# Substitutions in a nanobody against an Elizabethkingia GLPGLI family protein

A tyrosine stands just past the end of a short strand in this GLPGLI family protein from Elizabethkingia, an aromatic ring in a site rich in lysines and acidic residues. Against this target, a nanobody (VHH) was varied step by step, each variant being made from and compared with the best design so far, the baseline. Every structure and every verdict on binding was computed, not measured.

Target sequence: MVQAIERKSGTSENTILVQDFKLNSFRIKTTDILDWKLTNDYKTVEKYKLQKATVSFGGRNWNVWFCNEIPLAEGPYKFNGLPGLVFEAEDTDGVFKYSLMKIENLSKSSAQPTLNVKNAVNITWEKYNKLLSDFYENPYQKERESAQKGNEIVYEDKEMKVQDFTKMTKDFQAMIRKNLPPYVEADKNFLLNKN

Starting nanobody: QVQLQESGGGTVQPGGSLKLSCSAAPEYASSIYAMGWFRQAPGQEREFVAGINFFSGLRYYADSVKGRFTISRDNAMNAVYLQMNSVKAEDTAVYYCAAATGDGDLTLSEYYAYWGQGTQVTVSS

Modelled complex:
């Protein structure tokens, strides 16, 4: 799932680090243009004057509060391009909330982006979702193949037969449907059409 | 880079027992998907012995060692063990620990990106 995000400064070009169910790492590059709607709603938080903006993005509606006195068109996740620094972002269903906790100046030489992981492969969202869906449908394919070669496969002191992987597949799928966390971009969920 | 350290090799009599250990540095614990043991006798290719998938808990054994060897993991440590029981002369080889950071066929040597330097096991009377 999404592990980290990086944005090229001054742009809407985002790179996200994701993992599949097998912990393989991938980089997905997107350009995400947000159609911000500024409002006339203002509030004060700790001596900062904040203005409200709204956007529909990733299948969610967002309320965002930014400070134009800090002229940095940045924010959490993909929330960039407002005329000031984002202090708060929350979707209208209350599933996600971002709050600015701290601003620090760091030397350029001490900042190291996590997205330069050497083994990560570039991939599209479409191909990444196919990898997730294919594994979800057949998570024990390699185990079945290994058992067919004559190798012994053991789980909790029990030798596993090829038929045992059918039940394990159903248990895996049920566990994923129960425990998959909500997506910040809800329309990127690979289970969207599987109920 | 994952660094692997094997230990426990030595000389053992036929029918005896020996326990091999392999550990990875703690900073790599969350990135290791599987660990395995391979062996290589002189003039032979490396062959798969046993492997363990860290996320499924599944353990794999080559047909030549099933019933005699057991792979296990210390869940608190990045360590795997190979308990070798009822050893035979044909078990004489250099034993290598290997680790992988993604999914694949645990029985294939090309699946594993990280390898130890090996530890000698000699079965002799």
């Amino acid at each position: 799932m999404v592990q980290a995000i990086e944005r090229k400064s001054g742009t809407s070009e985002n790179t996200i680090l994701v993992q599949d169910f097998k912990l393989n790492s991938f980089r997905i590059k997107t350009t995400d243009i947000l159609d911000w709607k500024l409002t006339n709603d203002y509030k004060t938080v700790e001596k900062y004057k904040l203005q409200k903006a709204t956007v529909s993005f990733g299948g969610r509606n967002w309320n965002v509060w930014f400070c134009n006195e800090i002229p940095l068109a940045e924010g959490p996740y993909k929330f960039n391009g407002l005329p000031g620094l984002v202090f708060e972002a929350e979707d209208t269903d209350g599933v996600f909330k971002y709050s600015l906790m701290k601003i620090e100046n760091l030397s350029k030489s001490s900042a190291q982006p996590t997205l330069n992981v050497k083994n990560a492969v570039n991939i599209t969202w479409e191909k990444y979702n196919k990898l997730l869906s294919d594994f979800y449908e057949n998570p024990y394919q390699k185990e079945r193949e290994s058992a067919q070669k004559g190798n012994e496969i053991v789980y909790e002191d029990k030798e596993m037969k090829v038929q045992d992987f059918t039940k394990m597949t159903k248990d895996f799928q049920a566990m994923i449907r129960k425990n998959l966390p909500p997506y910040v971009e809800a329309d990127k969920n690979f289970l969207l059409n599987k109920n | 880079q994952v660094q692997l350290q094997e230990s426990g090799g030595g000389t053992v009599q036929p029918g005896g027992s020996l326990k091999l250990s392999c550990s990875a540095a703690p900073e790599y614990a969350s990135s290791i998907y599987a660990m395995g043991w391979f062996r290589q006798a002189p003039g032979q290719e490396r062959e798969f012995v046993a492997g363990i998938n860290f996320f499924s808990g599944l353990r794999y054994y080559a047909d030549s060692v099933k019933g005699r060897f057991t792979i296990s993991r210390d869940n608190a440590m990045n360590a795997v063990y190979l308990q070798m029981n009822s050893v035979k002369a044909e078990d004489t080889a250099v034993y290598y620990c290997a680790a992988a950071t993604g999914d694949g066929d645990l029985t294939l040597s090309e699946y594993y990106a990280y390898w130890g330097q090996g530890t000698q096991v000699t079965v002799s009377s």

Residues are numbered sequentially along each chain, without an antibody numbering scheme. Substitutions always refer to the nanobody, whose starting form could not be placed reliably on the target.

## 1. S56T and L58I

On this prediction, S56T with L58I would make binding stronger. A credible complex emerged, with the CDR2 residue I58 resting against the target's Y140, E143 and Y155, and T56 just grazing Y155. Branched isoleucine plausibly suited this aromatic patch, although the two effects were not separated. Both substitutions entered the baseline.

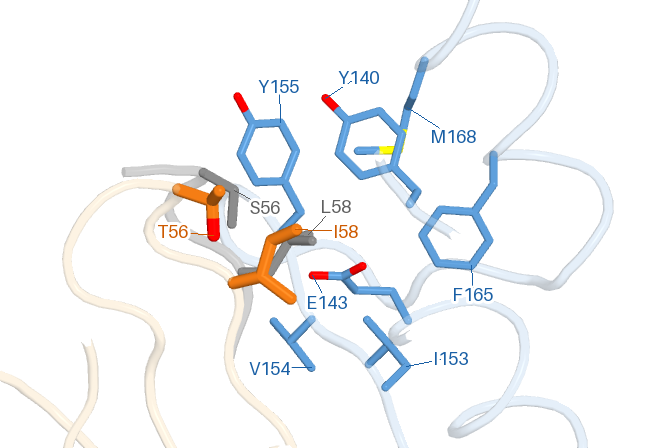
S56T and L58I near the target's Y140, E143 and Y155, with old side chains in gray, new ones in orange and target residues in blue. Each close-up shows one of several predicted models, with close polar atoms joined by dashes; the text goes by what most predictions agree on, which may be fewer bonds.

## 2. Y60G and D105Y

My guess from the modelling was that Y60G with D105Y weakened binding. In CDR2, Y60 had hydrogen-bonded to the target's E143 and lain against E143, S146 and I153, while D105 in CDR3 had formed a salt bridge with the target's K149. Removing both ring and charge left no dependable pose, and either loss could have mattered. The baseline stood.

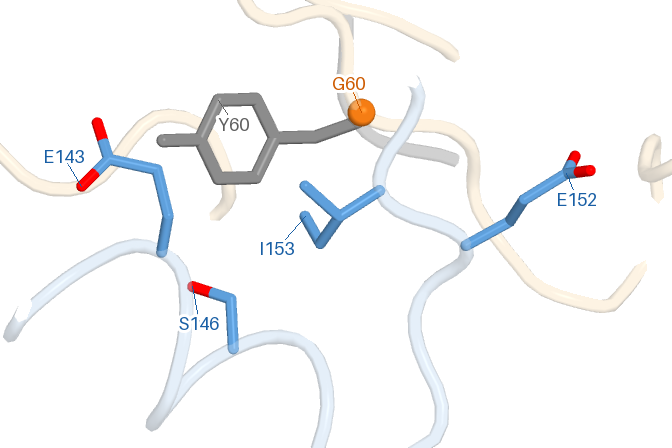
Y60G with the target's E143, S146 and I153.

## 3. Y60R and G102Q

Under Y60R and G102Q, predicted affinity moved sharply downward. The variant could not be placed with confidence and was dropped. Arginine might in principle pair with the target's E143, but it lacks tyrosine's rigid aromatic ring. G102 in CDR3 had made no lasting contact, though a side chain there could have disturbed the loop.

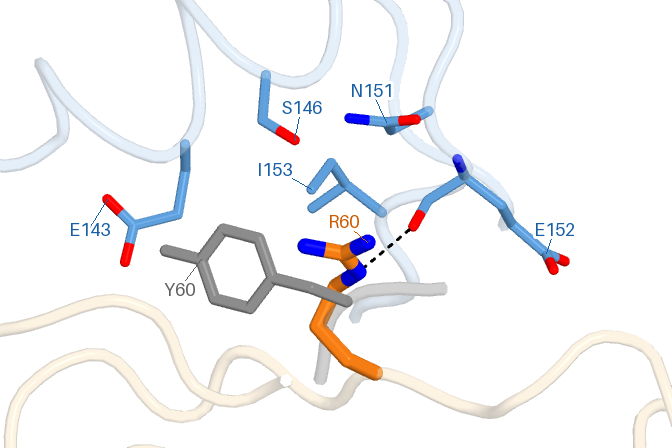
Y60R with the target's E143, S146 and I153.

## 4. R59K

In the R59K variant, modelled recognition of the target was essentially intact. R59 in CDR2 had formed a backbone-to-backbone hydrogen bond with the target's V154, leaned against that residue and made a salt bridge with D157. Lysine kept only the backbone bond, which suggested that the other contacts added little. With nothing gained, R59 stayed.

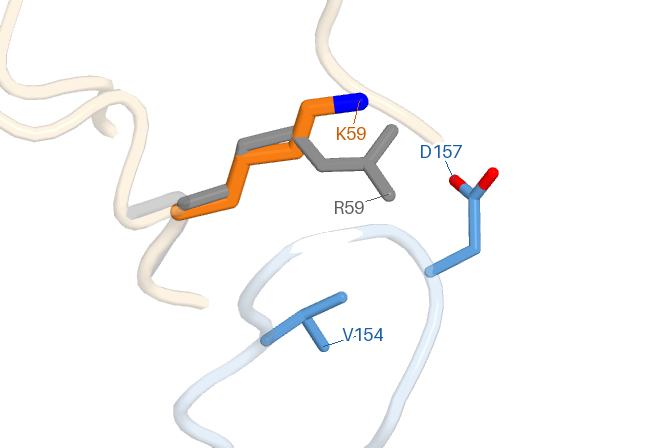
R59K with the target's V154 and D157.

## 5. Y33K and N53L

When Y33K and N53L were introduced, the computed verdict for binding was a large improvement. In CDR1, Y33 had simply rested against the target's K22, whereas K33 hydrogen-bonded to the K22 backbone and to N24. The nanobody's D103 also gained a hydrogen bond to N24. In CDR2, N53 had made no persistent contact, and L53 brushed the target's E143.

A flexible hydrogen-bond donor seemed to suit this polar patch, but leucine may have contributed too. The pair became part of the baseline.

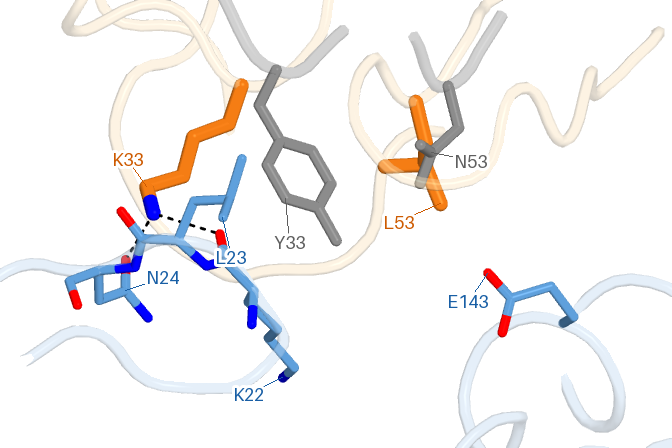
Y33K and N53L with the target's K22, N24 and E143.

## 6. R59K

On the updated baseline, the prediction was that R59K would make binding about the same. Lysine again preserved the backbone bond to the target's V154 while giving up the side-chain contact there and the salt bridge to D157. Arginine was retained.

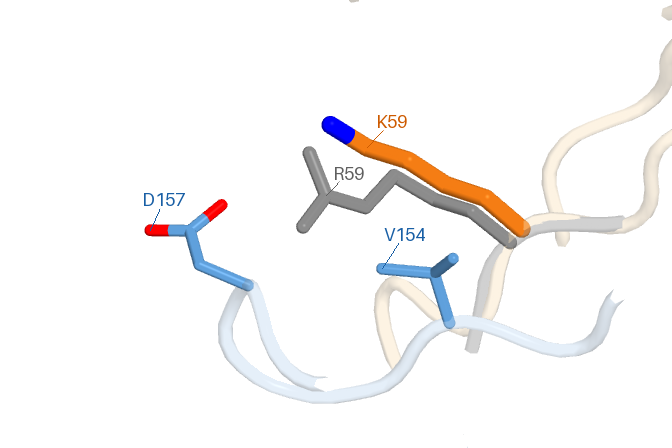
R59K beside the target's V154 and D157.

## 7. K33F and G104D

My reading of the prediction was that K33F with G104D weakened binding. Phenylalanine, with no side-chain donor, lost the hydrogen bonds to the target's K22 and N24 and only skimmed K22. The bond from the nanobody's D103 to N24 disappeared too. In CDR3, D104 remained as marginal to the target's K142 as glycine had been, despite its opposite charge. The lost bonds were the likelier cause, and neither substitution was kept.

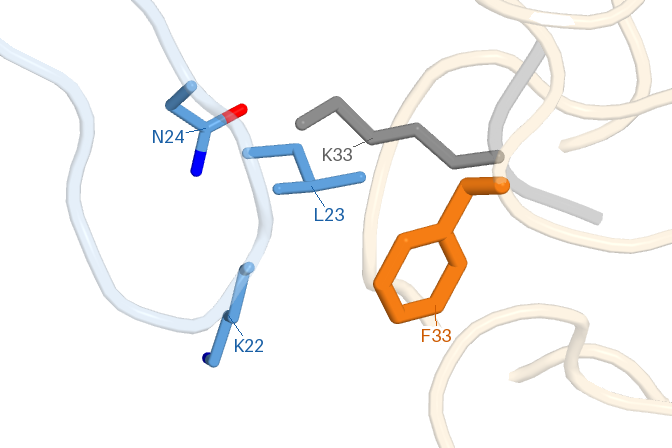
K33F with the target's K22, L23 and N24.

## 8. F55Q

Under F55Q, the computed affinity of the nanobody moved upward. F55 in CDR2 had lain against the target's L23. Glutamine kept that contact, added one with K22 and hydrogen-bonded to the backbone of F21. An exposed loop backbone offers polar partners that an amide can use and a phenyl ring cannot, which probably explained the gain. Q55 joined the baseline.

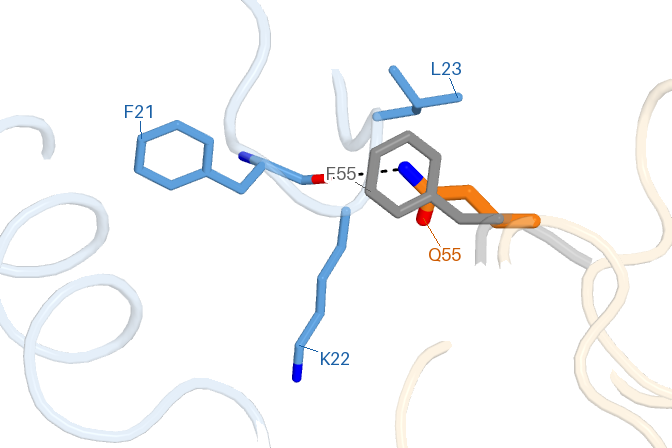
F55Q with the target's F21, K22 and L23.

## 9. L53N and T107V

In the variant carrying L53N and T107V, predicted recognition was much poorer. Returning to asparagine removed a faint contact with the target's E143, while V107 in CDR3 brushed the target's S146 and N151 just as threonine had. Such small contact changes did not explain so large a decline. Both substitutions were discarded.

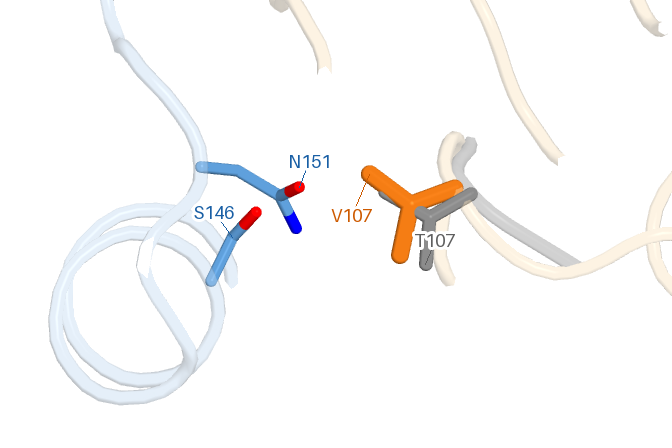
T107V with the target's S146 and N151.

## 10. K33Y and R59K

With K33Y and R59K introduced, the modelled verdict was impairment. Tyrosine settled against the target's K22 without lysine's hydrogen bonds, and the nanobody's D103 traded its bond to N24 for contact with K22. R59 by now showed only its backbone bond to the target's V154, which K59 preserved. Since R59K had been neutral earlier, suspicion fell on K33Y. The baseline was unchanged.

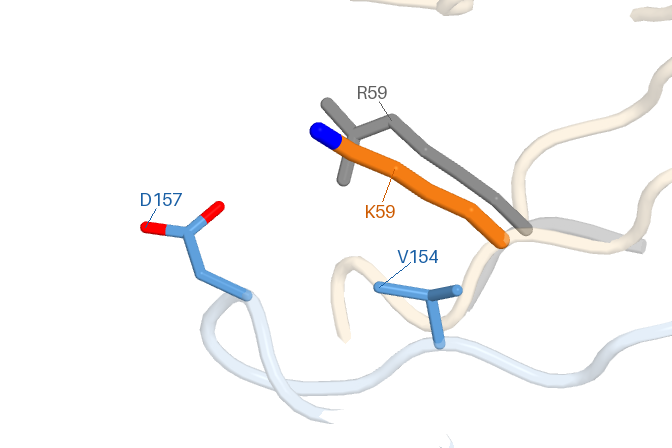
R59K near the target's V154 and D157.

## 11. I58N and G104W

By this prediction, I58N with G104W would make binding far weaker. No reliable complex was found, and the variant was set aside. Polar asparagine may have been a poor replacement for isoleucine against the target's Y140, E143 and Y155. Equally, a bulky tryptophan may not have fitted where glycine had skirted the target's K142.

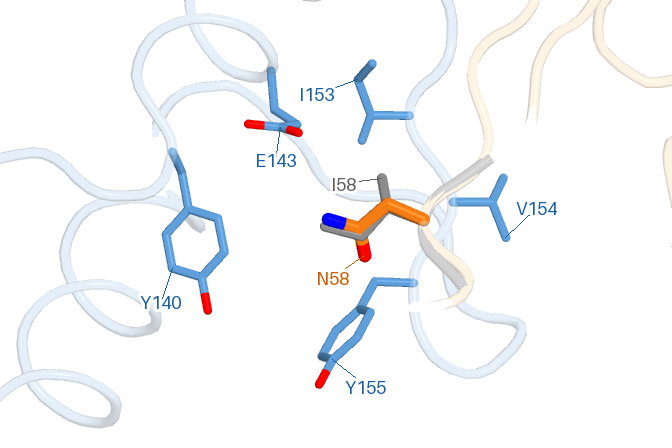
I58N, with the variant laid onto the baseline's pose, beside the target's Y140, E143 and Y155.

## 12. L53N and Q55R

My guess from the computed result was that L53N with Q55R weakened binding. R55 still lay against the target's K22 but lost glutamine's bond to the F21 backbone and its contact with L23. The nanobody's K33 also lost its bond to the K22 backbone, and N53 gave up the light touch on the target's E143. The longer, charged arginine may have unsettled this patch, but L53N could share the blame. Neither was carried forward.

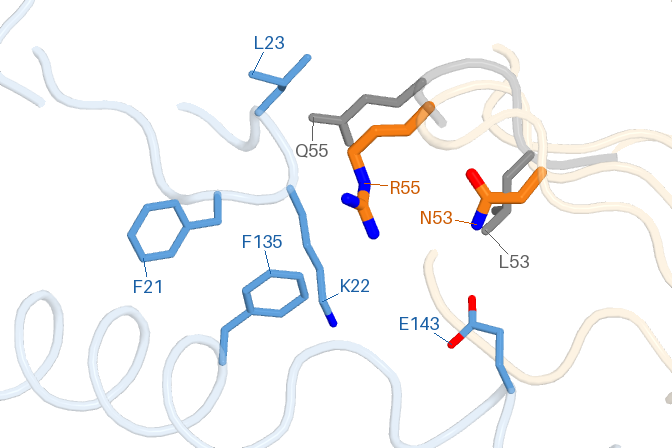
Q55R and L53N with the target's F21, K22, L23 and E143.

## 13. I58V

Under I58V, predicted affinity moved steeply downward. Valine still met the target's Y155 but no longer reached Y140 or E143. It is only one carbon smaller than isoleucine, so this lone substitution suggested that spanning the whole patch mattered, beyond being branched and hydrophobic. I58 stayed.

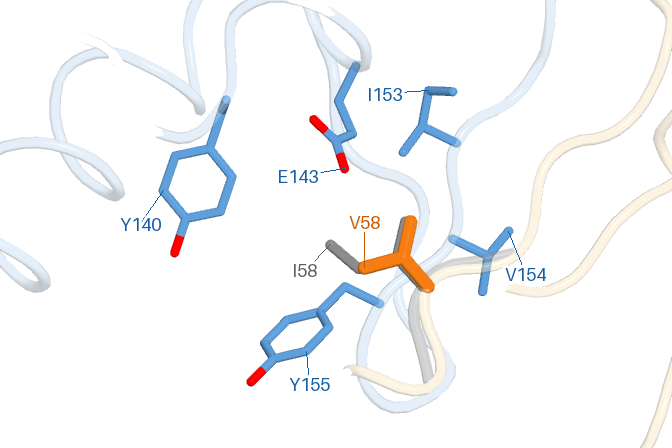
I58V with the target's Y140, E143 and Y155.

## 14. R59F

In the R59F variant, computed recognition was poorer. The backbone bond to the target's V154 survived, so the contacts did not account for the decline. Given that lysine had been tolerated, a flexible, positive side chain may be preferable near the target's acidic D157. Arginine remained.

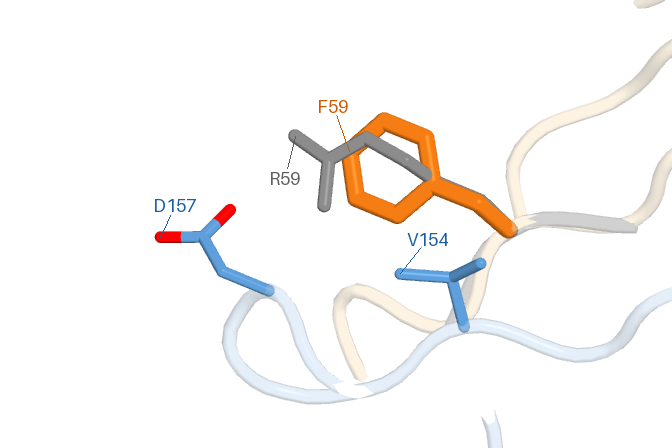
R59F with the target's V154 and D157.

## 15. R59K and D105S

Once R59K and D105S were introduced, the predicted verdict was impairment. K59 kept the backbone bond to the target's V154. In this baseline, D105 lay at the fringe of the target's K142 and K149, and serine stayed near only K142. Losing a negative charge beside two lysines was the more plausible cause, though it was not tested alone. The pair was rejected.

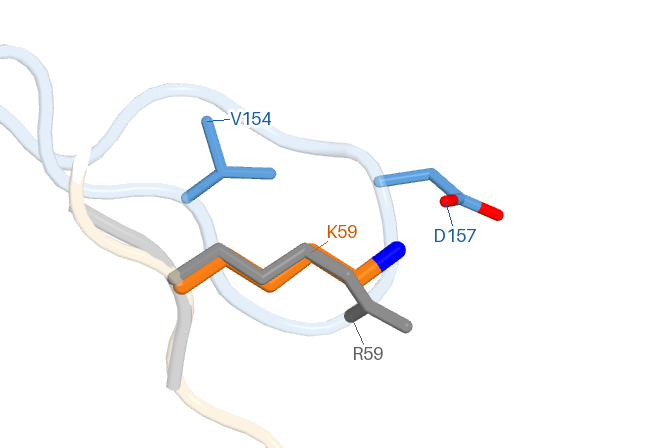
R59K next to the target's V154 and D157.

## 16. R59T and D103Q

On this prediction, R59T with D103Q would make binding much weaker. D103 in CDR3 had hydrogen-bonded to the target's N24 while sitting close to the like-charged D20. Glutamine removed that potential repulsion, yet the variant had no trustworthy pose. Altering the partner of N24, or placing threonine where the nanobody's backbone paired with the target's V154, could have been responsible. The baseline held.

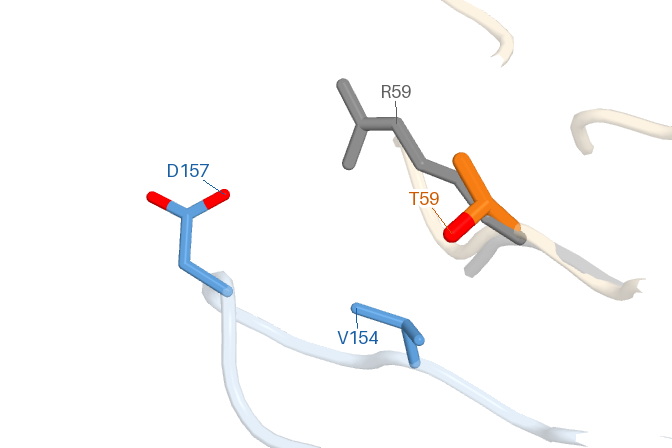
R59T, with the variant laid onto the baseline's pose, beside the target's V154 and D157.

## 17. I58V and R59L

My inference from the modelling was that I58V with R59L greatly weakened binding. Valine again lost the target's Y140 and E143, keeping only Y155. L59 retained the backbone bond to the target's V154 and added side-chain contact with it, but this did not offset a substitution already costly on its own. Neither was adopted.

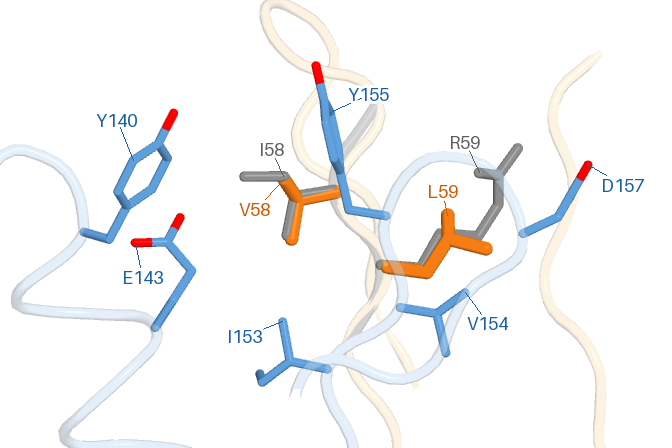
I58V and R59L with the target's Y140, E143, V154, Y155 and D157.

## 18. L53R and G57R

Under L53R and G57R, computed affinity moved far downward. R53 gained a salt bridge with the target's E143, while R57 in CDR2 only grazed the target's V154, as glycine had. Elsewhere, the nanobody's K33 lost its bond to the K22 backbone, and D103 exchanged its bond to N24 for contact with K22. The two large side chains may have shifted the fit, costing more than the salt bridge supplied. The variant was not kept.

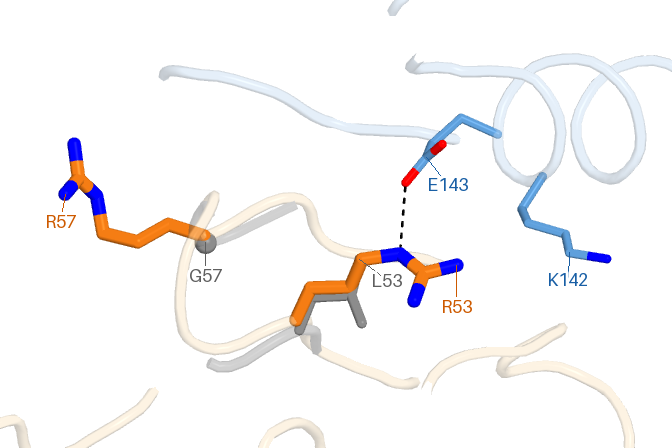
L53R and G57R with the target's K142 and E143.

## The resulting design

The best design was variant 8, carrying Y33K, N53L, F55Q, S56T and L58I. It was predicted to bind far better than the starting nanobody, with moderate confidence in the modelled interface.

Final nanobody: QVQLQESGGGTVQPGGSLKLSCSAAPEYASSIKAMGWFRQAPGQEREFVAGILFQTGIRYYADSVKGRFTISRDNAMNAVYLQMNSVKAEDTAVYYCAAATGDGDLTLSEYYAYWGQGTQVTVSS

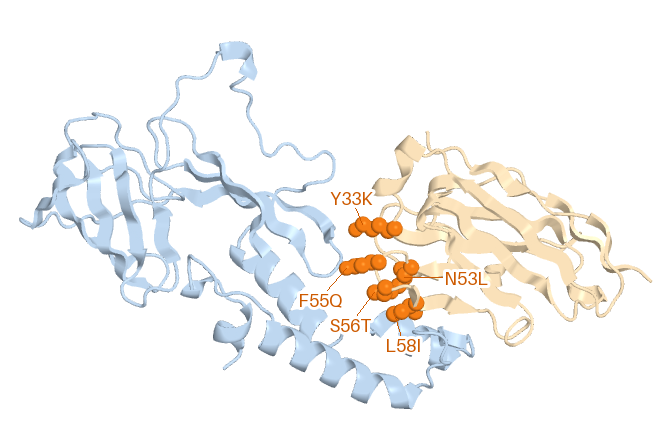
The whole final complex, with the target in pale blue, the nanobody in pale orange and side chains that differ from the start as orange spheres.

## What this target wants from a binder

The predictions favored an interface centered on CDR2. Position 58 needed isoleucine's reach across the target's Y140, E143 and Y155, and tyrosine at 60 supplied both a bond to E143 and contact with S146 and I153. The nanobody's R59 and framework Y61 paired backbone to backbone with the target's V154 and E152, with arginine or lysine preferred at 59. Framework K66 also lay against E152, though neither framework residue was varied.

At the target's F21 to N24 stretch, the models favored hydrogen-bonding side chains: lysine at 33, glutamine at 55 and aspartate at 103. Leucine at 53 and aspartate at 105 also appeared worth keeping, although the evidence for these, and for 33, 60 and 103, came from paired substitutions.

The predictions argued against shortening position 58, placing aromatic rings at 33, 55 or 59, and adding a salt bridge at the expense of the hydrogen bonds around the target's K22 and N24.